# Designing a minibinder against a MarR regulator

The target is a putative MarR-family transcriptional regulator from Helicobacter mustelae.

Target sequence: MEQSHTQESIAVLENNDIIKKIFAIEKKVRAIIVESLRQFDIGFEQAKLLMILEAHEQKSKEAIHAKRIAEILCKDKTTISRAIQVLEGKGLILCQKGSGDKRAIEISLTKEGKRLVGIVYNVKIHHIQKFHQHFTQEEKENLTRLLSHLLEILE

The site is helical and draws on two stretches of the target, Ile32 to Phe40 and Lys114 to Gln133. The binder has 65 residues and meets it mainly through its third helix.

Starting binder: DENKELFEQFEELIKEAAAKSPKRRKLAEKYAKLFRKNLEAGNENGAIFVVYAAMYDLKILAEEE

Computed backbone of the complex, before any changes:
Amino acid sequence: MEQSHTQESIAVLENNDIIKKIFAIEKKVRAIIVESLRQFDIGFEQAKLLMILEAHEQKSKEAIHAKRIAEILCKDKTTISRAIQVLEGKGLILCQKGSGDKRAIEISLTKEGKRLVGIVYNVKIHHIQKFHQHFTQEEKENLTRLLSHLLEILE
Amino acid sequence: DENKELFEQFEELIKEAAAKSPKRRKLAEKYAKLFRKNLEAGNENGAIFVVYAAMYDLKILAEEE
């Protein structure tokens, strides 16, 4: 019974260590982004919105709508509308009525928004240079696969 | 310090830009001030941001010549 409890305790500690490391990594990535943008009064949610826009524009020439951004971020429309208003007021995004459905608000990065996101991207690359130097491409692909699987389980 | 090499590169970038032209000197002085402000506030990631912002903007200014 003593060895059975010890093995169960080790397995629990190993699972807790994985979850603990995920939280620690998230906190470090969040801090990099927030601290980089602190001087502009841009919060984490606003930064995530900018990064979603950049990622979308890399993949597609189609405009993205505010409701799609709300879905991606798992936030209500009021929260996203506030973030959009702040970012538009800072000149980082452009809001336009869609050519097809005029009730749909299309959102894109301005030239200054693209510049800001590009600079933040370089800050992130600076921090993950160690990641690239210490891991093979296979290891990075496997880590991504395992994390994606974990996300599916938690749905 | 993990960022020592980057910050040394920034100091050289600012020094070189300040010697090149009045426009580059003005921009270099702006970024040197922002860099110190971030470090004095303990915001190392903000300072790193300033380094990459300076690299971006000085590159654009040099290309406009």

All structures and binding outcomes here are computed, not measured. Each variant is made from, and compared with, the best design so far, called the incumbent. Changes always refer to the binder.

## Y52Q

Binder Tyr52, in helix 3, rests against target Asn122, Val123 and His126. What happens with glutamine there?

Prediction: Computed binding goes down. Gln52 keeps Asn122 and Val123 but loses His126, suggesting that the aromatic ring provides useful contact with the histidine.

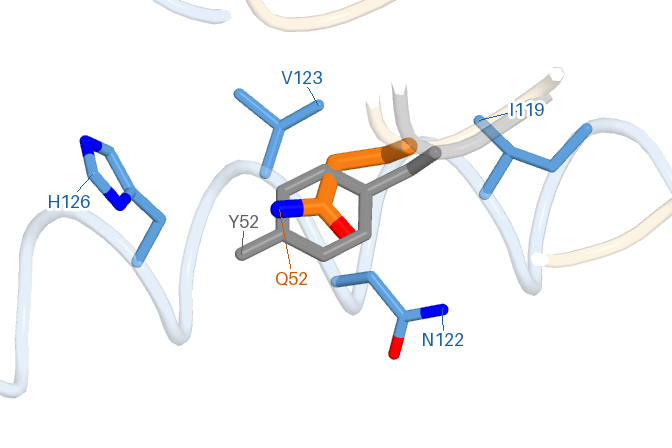
Y52Q beside target Asn122, Val123 and His126, with the old side chain gray, the new one orange and target residues blue. Throughout, dashed lines are the polar contacts of just the one model drawn; the discussion ignores those that don't recur across predictions.

## N45S/Y52H

Binder Asn45, early in helix 3, touches target Ile32 and hydrogen-bonds to Glu35 and His127. How does serine fare there, with histidine replacing Tyr52?

Prediction: The calculation strongly disfavors the pair. No reliable complex emerges, and neither change can be singled out.

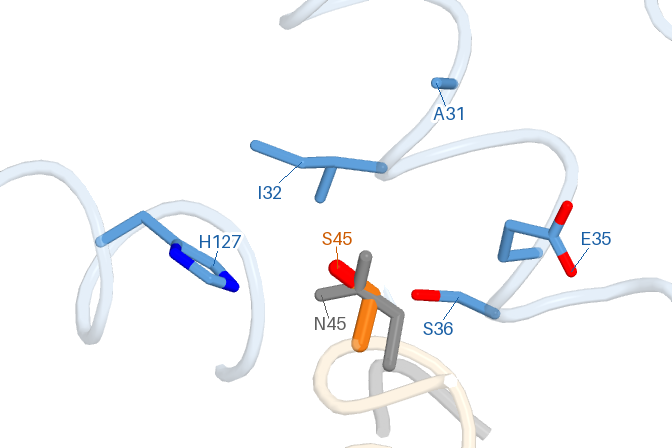
N45S near target Ile32, Glu35 and His127.

## F49S

Binder Phe49, in helix 3, nestles among target Ser36, Phe40, Leu116, Ile119, Val120 and Val123. What does a small polar residue do here?

Prediction: The change is computed to be unfavorable. Ser49 hydrogen-bonds to target Gln39 and the Ser36 backbone, which apparently cannot repay the lost hydrophobic packing.

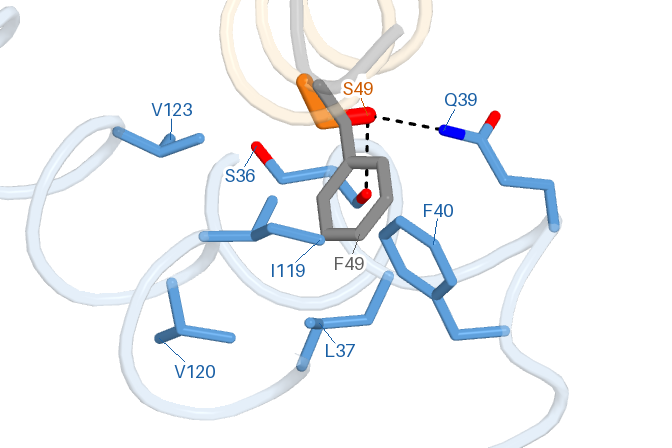
F49S among target Ser36, Gln39, Phe40 and Val123.

## F49L

How does leucine, hydrophobic but not aromatic, compare with Phe49 in that pocket?

Prediction: Computed binding falls sharply. Leu49 no longer reaches target Leu116 or Val120, although the binder's Gly46 backbone gains a hydrogen bond to Gln39. The pocket seems to prefer the ring, but the contacts don't explain why leucine fares worse than serine.

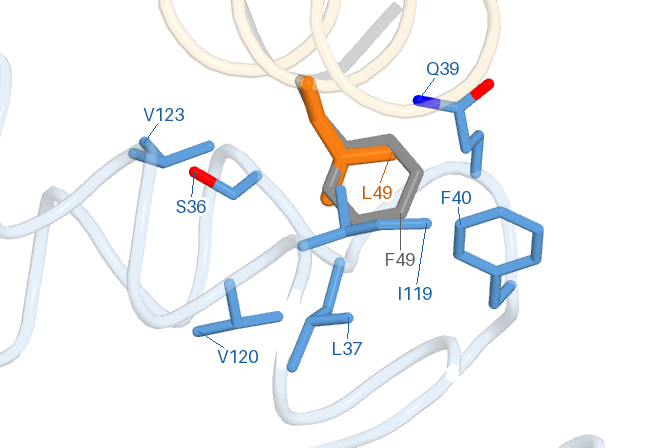
F49L among target Phe40, Ile119, Val120 and Val123.

## A53D

Binder Ala53, one turn along, lies against target Ile119. What follows from making it aspartate?

Prediction: The variant is much less likely to bind, by the model, which finds no convincing placement. Pressing a charge against isoleucine is probably costly.

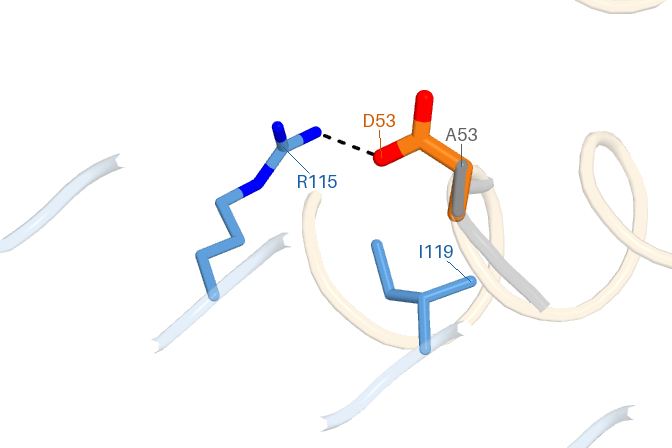
A53D beside target Arg115 and Ile119.

## N45S/Y52R

What if serine replaces Asn45, the partner of target Glu35 and His127, while arginine replaces Tyr52 beside His126?

Prediction: The combination is computed to be highly unfavorable, with no dependable pose. Lost hydrogen bonds, the missing ring or the new charge could each contribute.

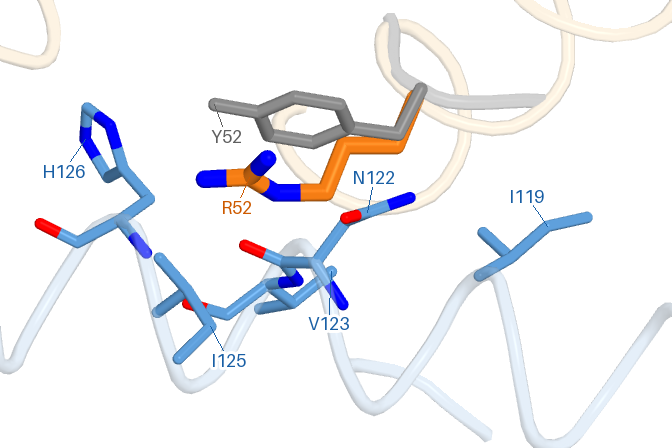
Y52R near target Asn122, Val123 and His126, with the variant laid onto the earlier design's pose.

## Y52W/D57S

Binder Asp57, late in helix 3, forms a salt bridge with target Arg115. How does serine there combine with tryptophan in place of Tyr52?

Prediction: Computed binding drops steeply, and the binder's position becomes uncertain. A bulkier ring and a missing salt bridge are both plausible causes.

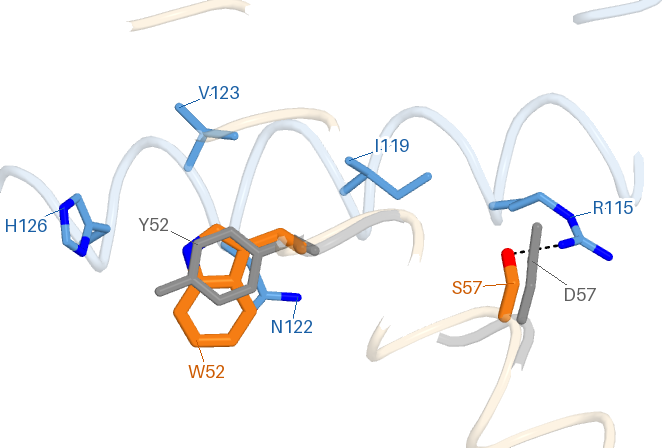
Y52W/D57S with target Arg115, Val123 and His126.

## N3D/M55Q

Binder Asn3, in helix 1, hydrogen-bonds to target His126, while Met55 in helix 3 makes no lasting target contact. What do aspartate and glutamine bring?

Prediction: Computed binding goes up, and this variant becomes the incumbent. Asp3 keeps the hydrogen bond and takes over the salt bridge to target Lys130 from binder Glu2. Gln55 stays out of contact, making Asp3 the likelier contributor, though it is not tested alone.

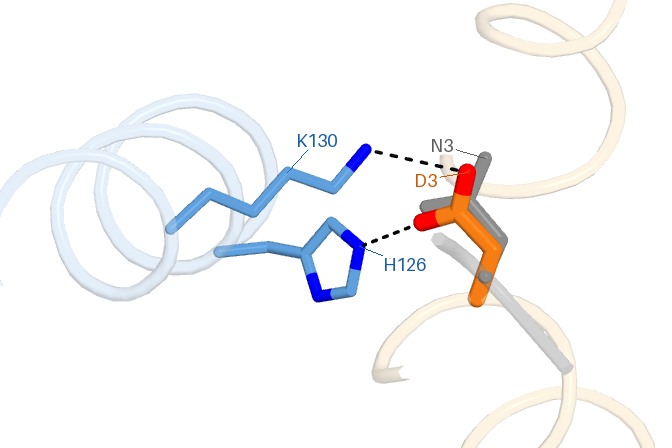
N3D with target His126 and Lys130.

## E2L

Binder Glu2, in helix 1, now hydrogen-bonds to target Gln133. What is the effect of leucine?

Prediction: The calculation favors it, so E2L is carried forward. Leu2 lies against target Gln129, Lys130 and Gln133, while binder Tyr56 picks up Ile119. With Asp3 pairing the lysine's charge, position 2 may be better used covering the carbon stems of these polar side chains.

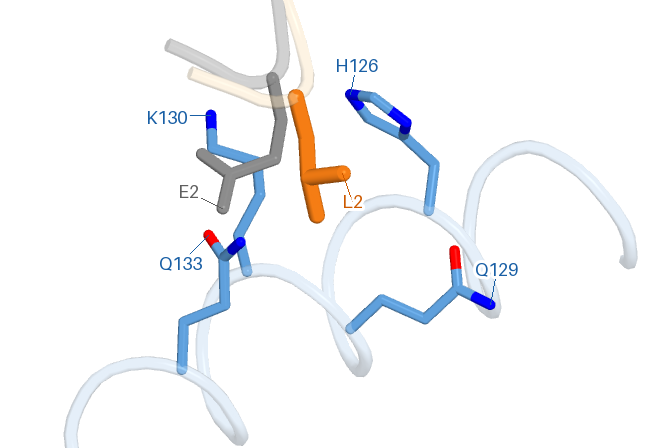
E2L beside target Gln129, Lys130 and Gln133.

## D3L/Y52F/A53E

Binder Asp3 engages target His126 and Lys130, Tyr52 now also hydrogen-bonds to His126, and Ala53 touches Ile119. How do leucine, phenylalanine and glutamate compare?

Prediction: Together they are strongly disfavored by the calculation. Leu3 only grazes His126, and Phe52 keeps its packing without the hydrogen bond. Glu53 gains a salt bridge to target Arg115, while binder Tyr31 loses its hydrogen bond there. The polar losses may outweigh the gain.

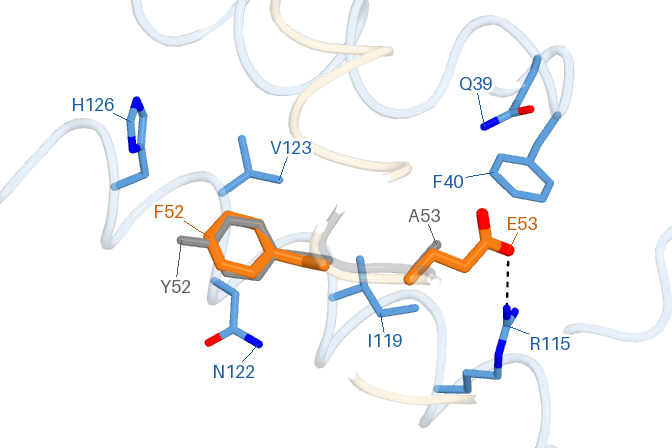
Y52F/A53E near target Arg115, Ile119 and His126.

## D3Y/N45I

Binder Asp3 and Asn45 make polar links to target His126 and His127, respectively. What happens with tyrosine and isoleucine instead?

Prediction: The model finds this variant far less likely to bind and settles on no trustworthy pose. Both sets of polar contacts are disturbed at once, so the cause stays open.

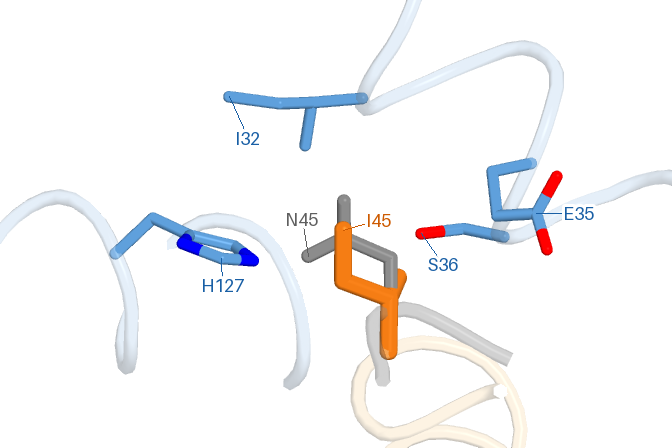
N45I near target Ile32, Glu35 and His127.

## Y56D

Binder Tyr56, in helix 3, leans on target Arg115 and Ile119. How does aspartate compare?

Prediction: Computed binding declines. Asp56 forms a salt bridge with Arg115 but gives up Ile119, and binder Tyr52 loses its hydrogen bond to His126. The ring's coverage seems worth more than another charge pair.

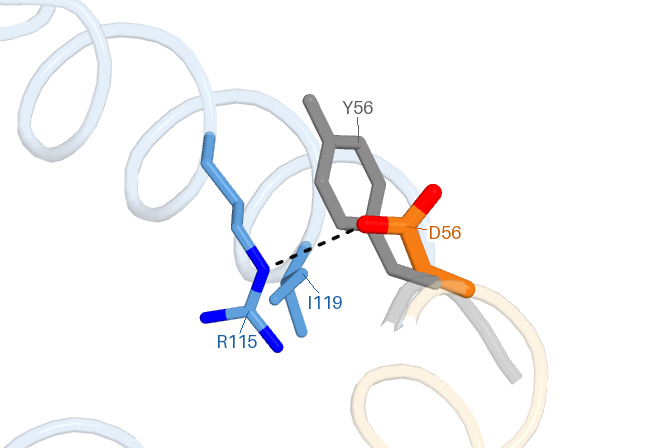
Y56D beside target Arg115 and Ile119.

## D3I/N38Q

Binder Asp3 pairs with target His126 and Lys130, while Asn38 in helix 2 merely brushes Gln39. What comes of isoleucine and glutamine?

Prediction: The pair is computed to be very unfavorable. Ile3 hardly reaches His126, and Gln38 remains marginal. Losing Asp3's polar contacts is the likelier explanation, though it is not isolated.

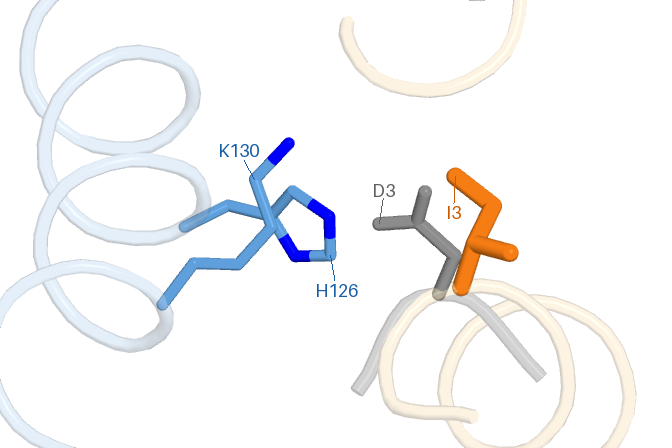
D3I with target His126 and Lys130.

## L2Y/N45S/V50Q

Binder Leu2 covers target Gln129, Lys130 and Gln133, Asn45 bonds to Glu35 and His127, and Val50 in helix 3 skims Gln39. How do tyrosine, serine and glutamine fare?

Prediction: The variant is less likely to bind, by the model. Tyr2 adds contact with His126 and a hydrogen bond to Gln129, Ser45 packs without asparagine's hydrogen bonds, and Gln50 stays peripheral. Binder Tyr52 also loses its bond to His126, so no single cause stands out.

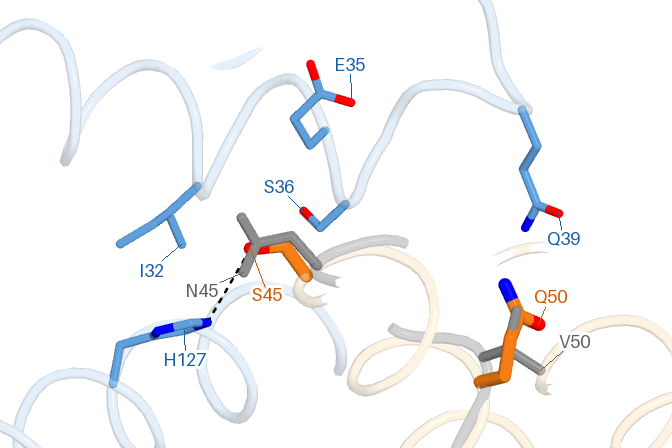
N45S/V50Q near target Glu35, Gln39 and His127.

## V50L

Binder Val50 scarcely meets target Gln39. What does the longer leucine do?

Prediction: Computed binding is essentially unchanged, and the incumbent stays. Leu50 does pack against Gln39, but binder Tyr56 slips off Ile119, perhaps canceling the gain.

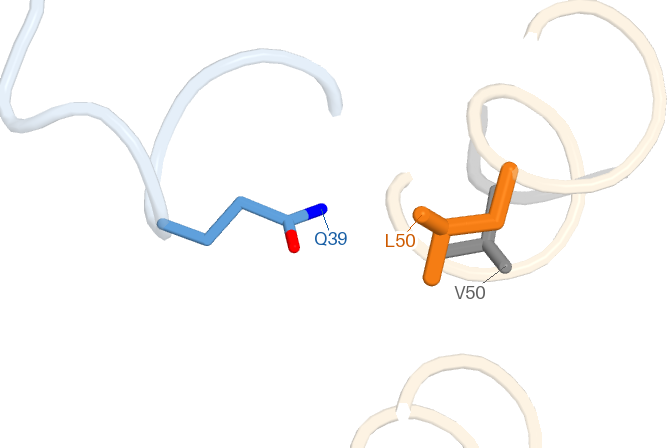
V50L beside target Gln39.

## E16K/N43L/I60T

Binder Asn43, in the loop before helix 3, touches target Glu35 and hydrogen-bonds to its backbone. Glu16 in helix 1 and Ile60 in helix 3 have no persistent target contacts. What happens with leucine at 43, lysine at 16 and threonine at 60?

Prediction: The set is computed to be favorable and becomes the incumbent. Leu43 rests on Glu35, and the backbones of binder Glu44 and Asn45 now hydrogen-bond to that residue, while Asn45's earlier bonds to Glu35 and His127 disappear. The loop may seat better, though Lys16 and Thr60, still out of contact, could contribute indirectly.

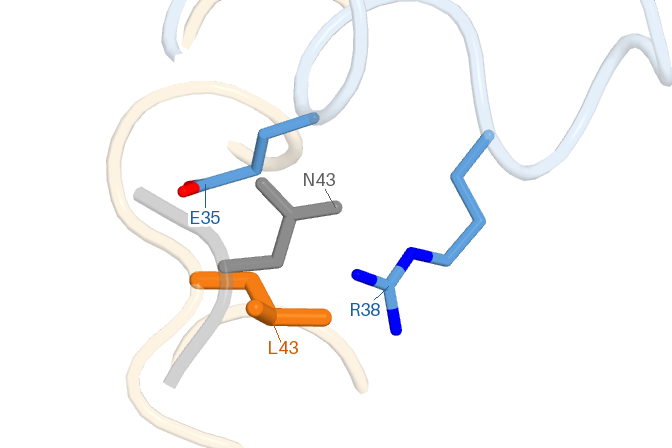
N43L near target Glu35 and Arg38.

## D57W

Binder Asp57 holds its salt bridge to target Arg115. How does tryptophan compare?

Prediction: Computed binding goes down substantially. Trp57 packs against the arginine, but that apparently cannot replace the charge pairing.

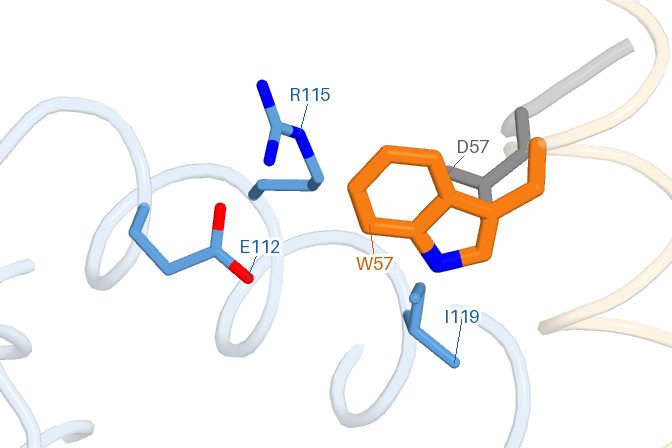
D57W near target Glu112, Arg115 and Ile119.

## The resulting design

The best design carries E2L/N3D/E16K/N43L/M55Q/I60T. It has a confidently modelled interface and is predicted to bind far better than the start.

Final binder: DLDKELFEQFEELIKKAAAKSPKRRKLAEKYAKLFRKNLEAGLENGAIFVVYAAQYDLKTLAEEE

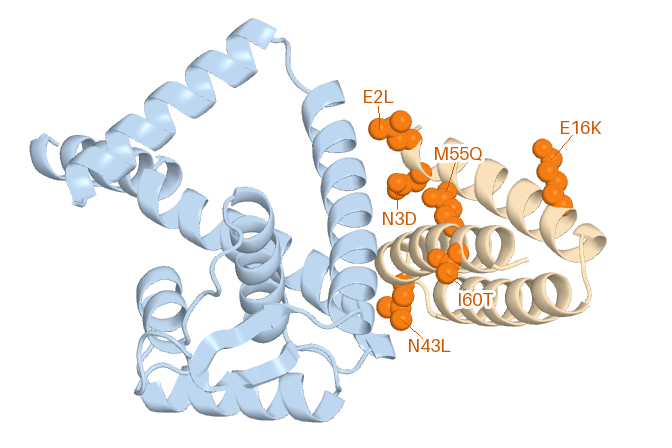
The final complex, with the target pale blue, the binder pale orange and side chains that differ from the start as orange spheres.

## What this target wants

The predictions favor an aromatic core on binder helix 3: Phe49 in the pocket around target Phe40, Ile119, Val120 and Val123, Tyr52 against His126, and Tyr56 over Arg115 and Ile119. Between them, small, uncharged Ala53 suits Ile119.

Around that core, they favor acids on the binder, with Asp57 facing target Arg115 and Asp3 facing His126 and Lys130, plus leucine at position 2. Binder Leu43 and backbone hydrogen bonds from Glu44 and Asn45 appear to suit target Glu35, although that evidence comes from combined changes.

The calculations argue against trading the core rings for smaller or polar side chains, placing an acid at 53, or swapping the two aspartates for hydrophobic residues. Every variant replacing Asn45 is also disfavored, though always alongside other changes. A new hydrogen bond or salt bridge is not enough when it costs the core its packing.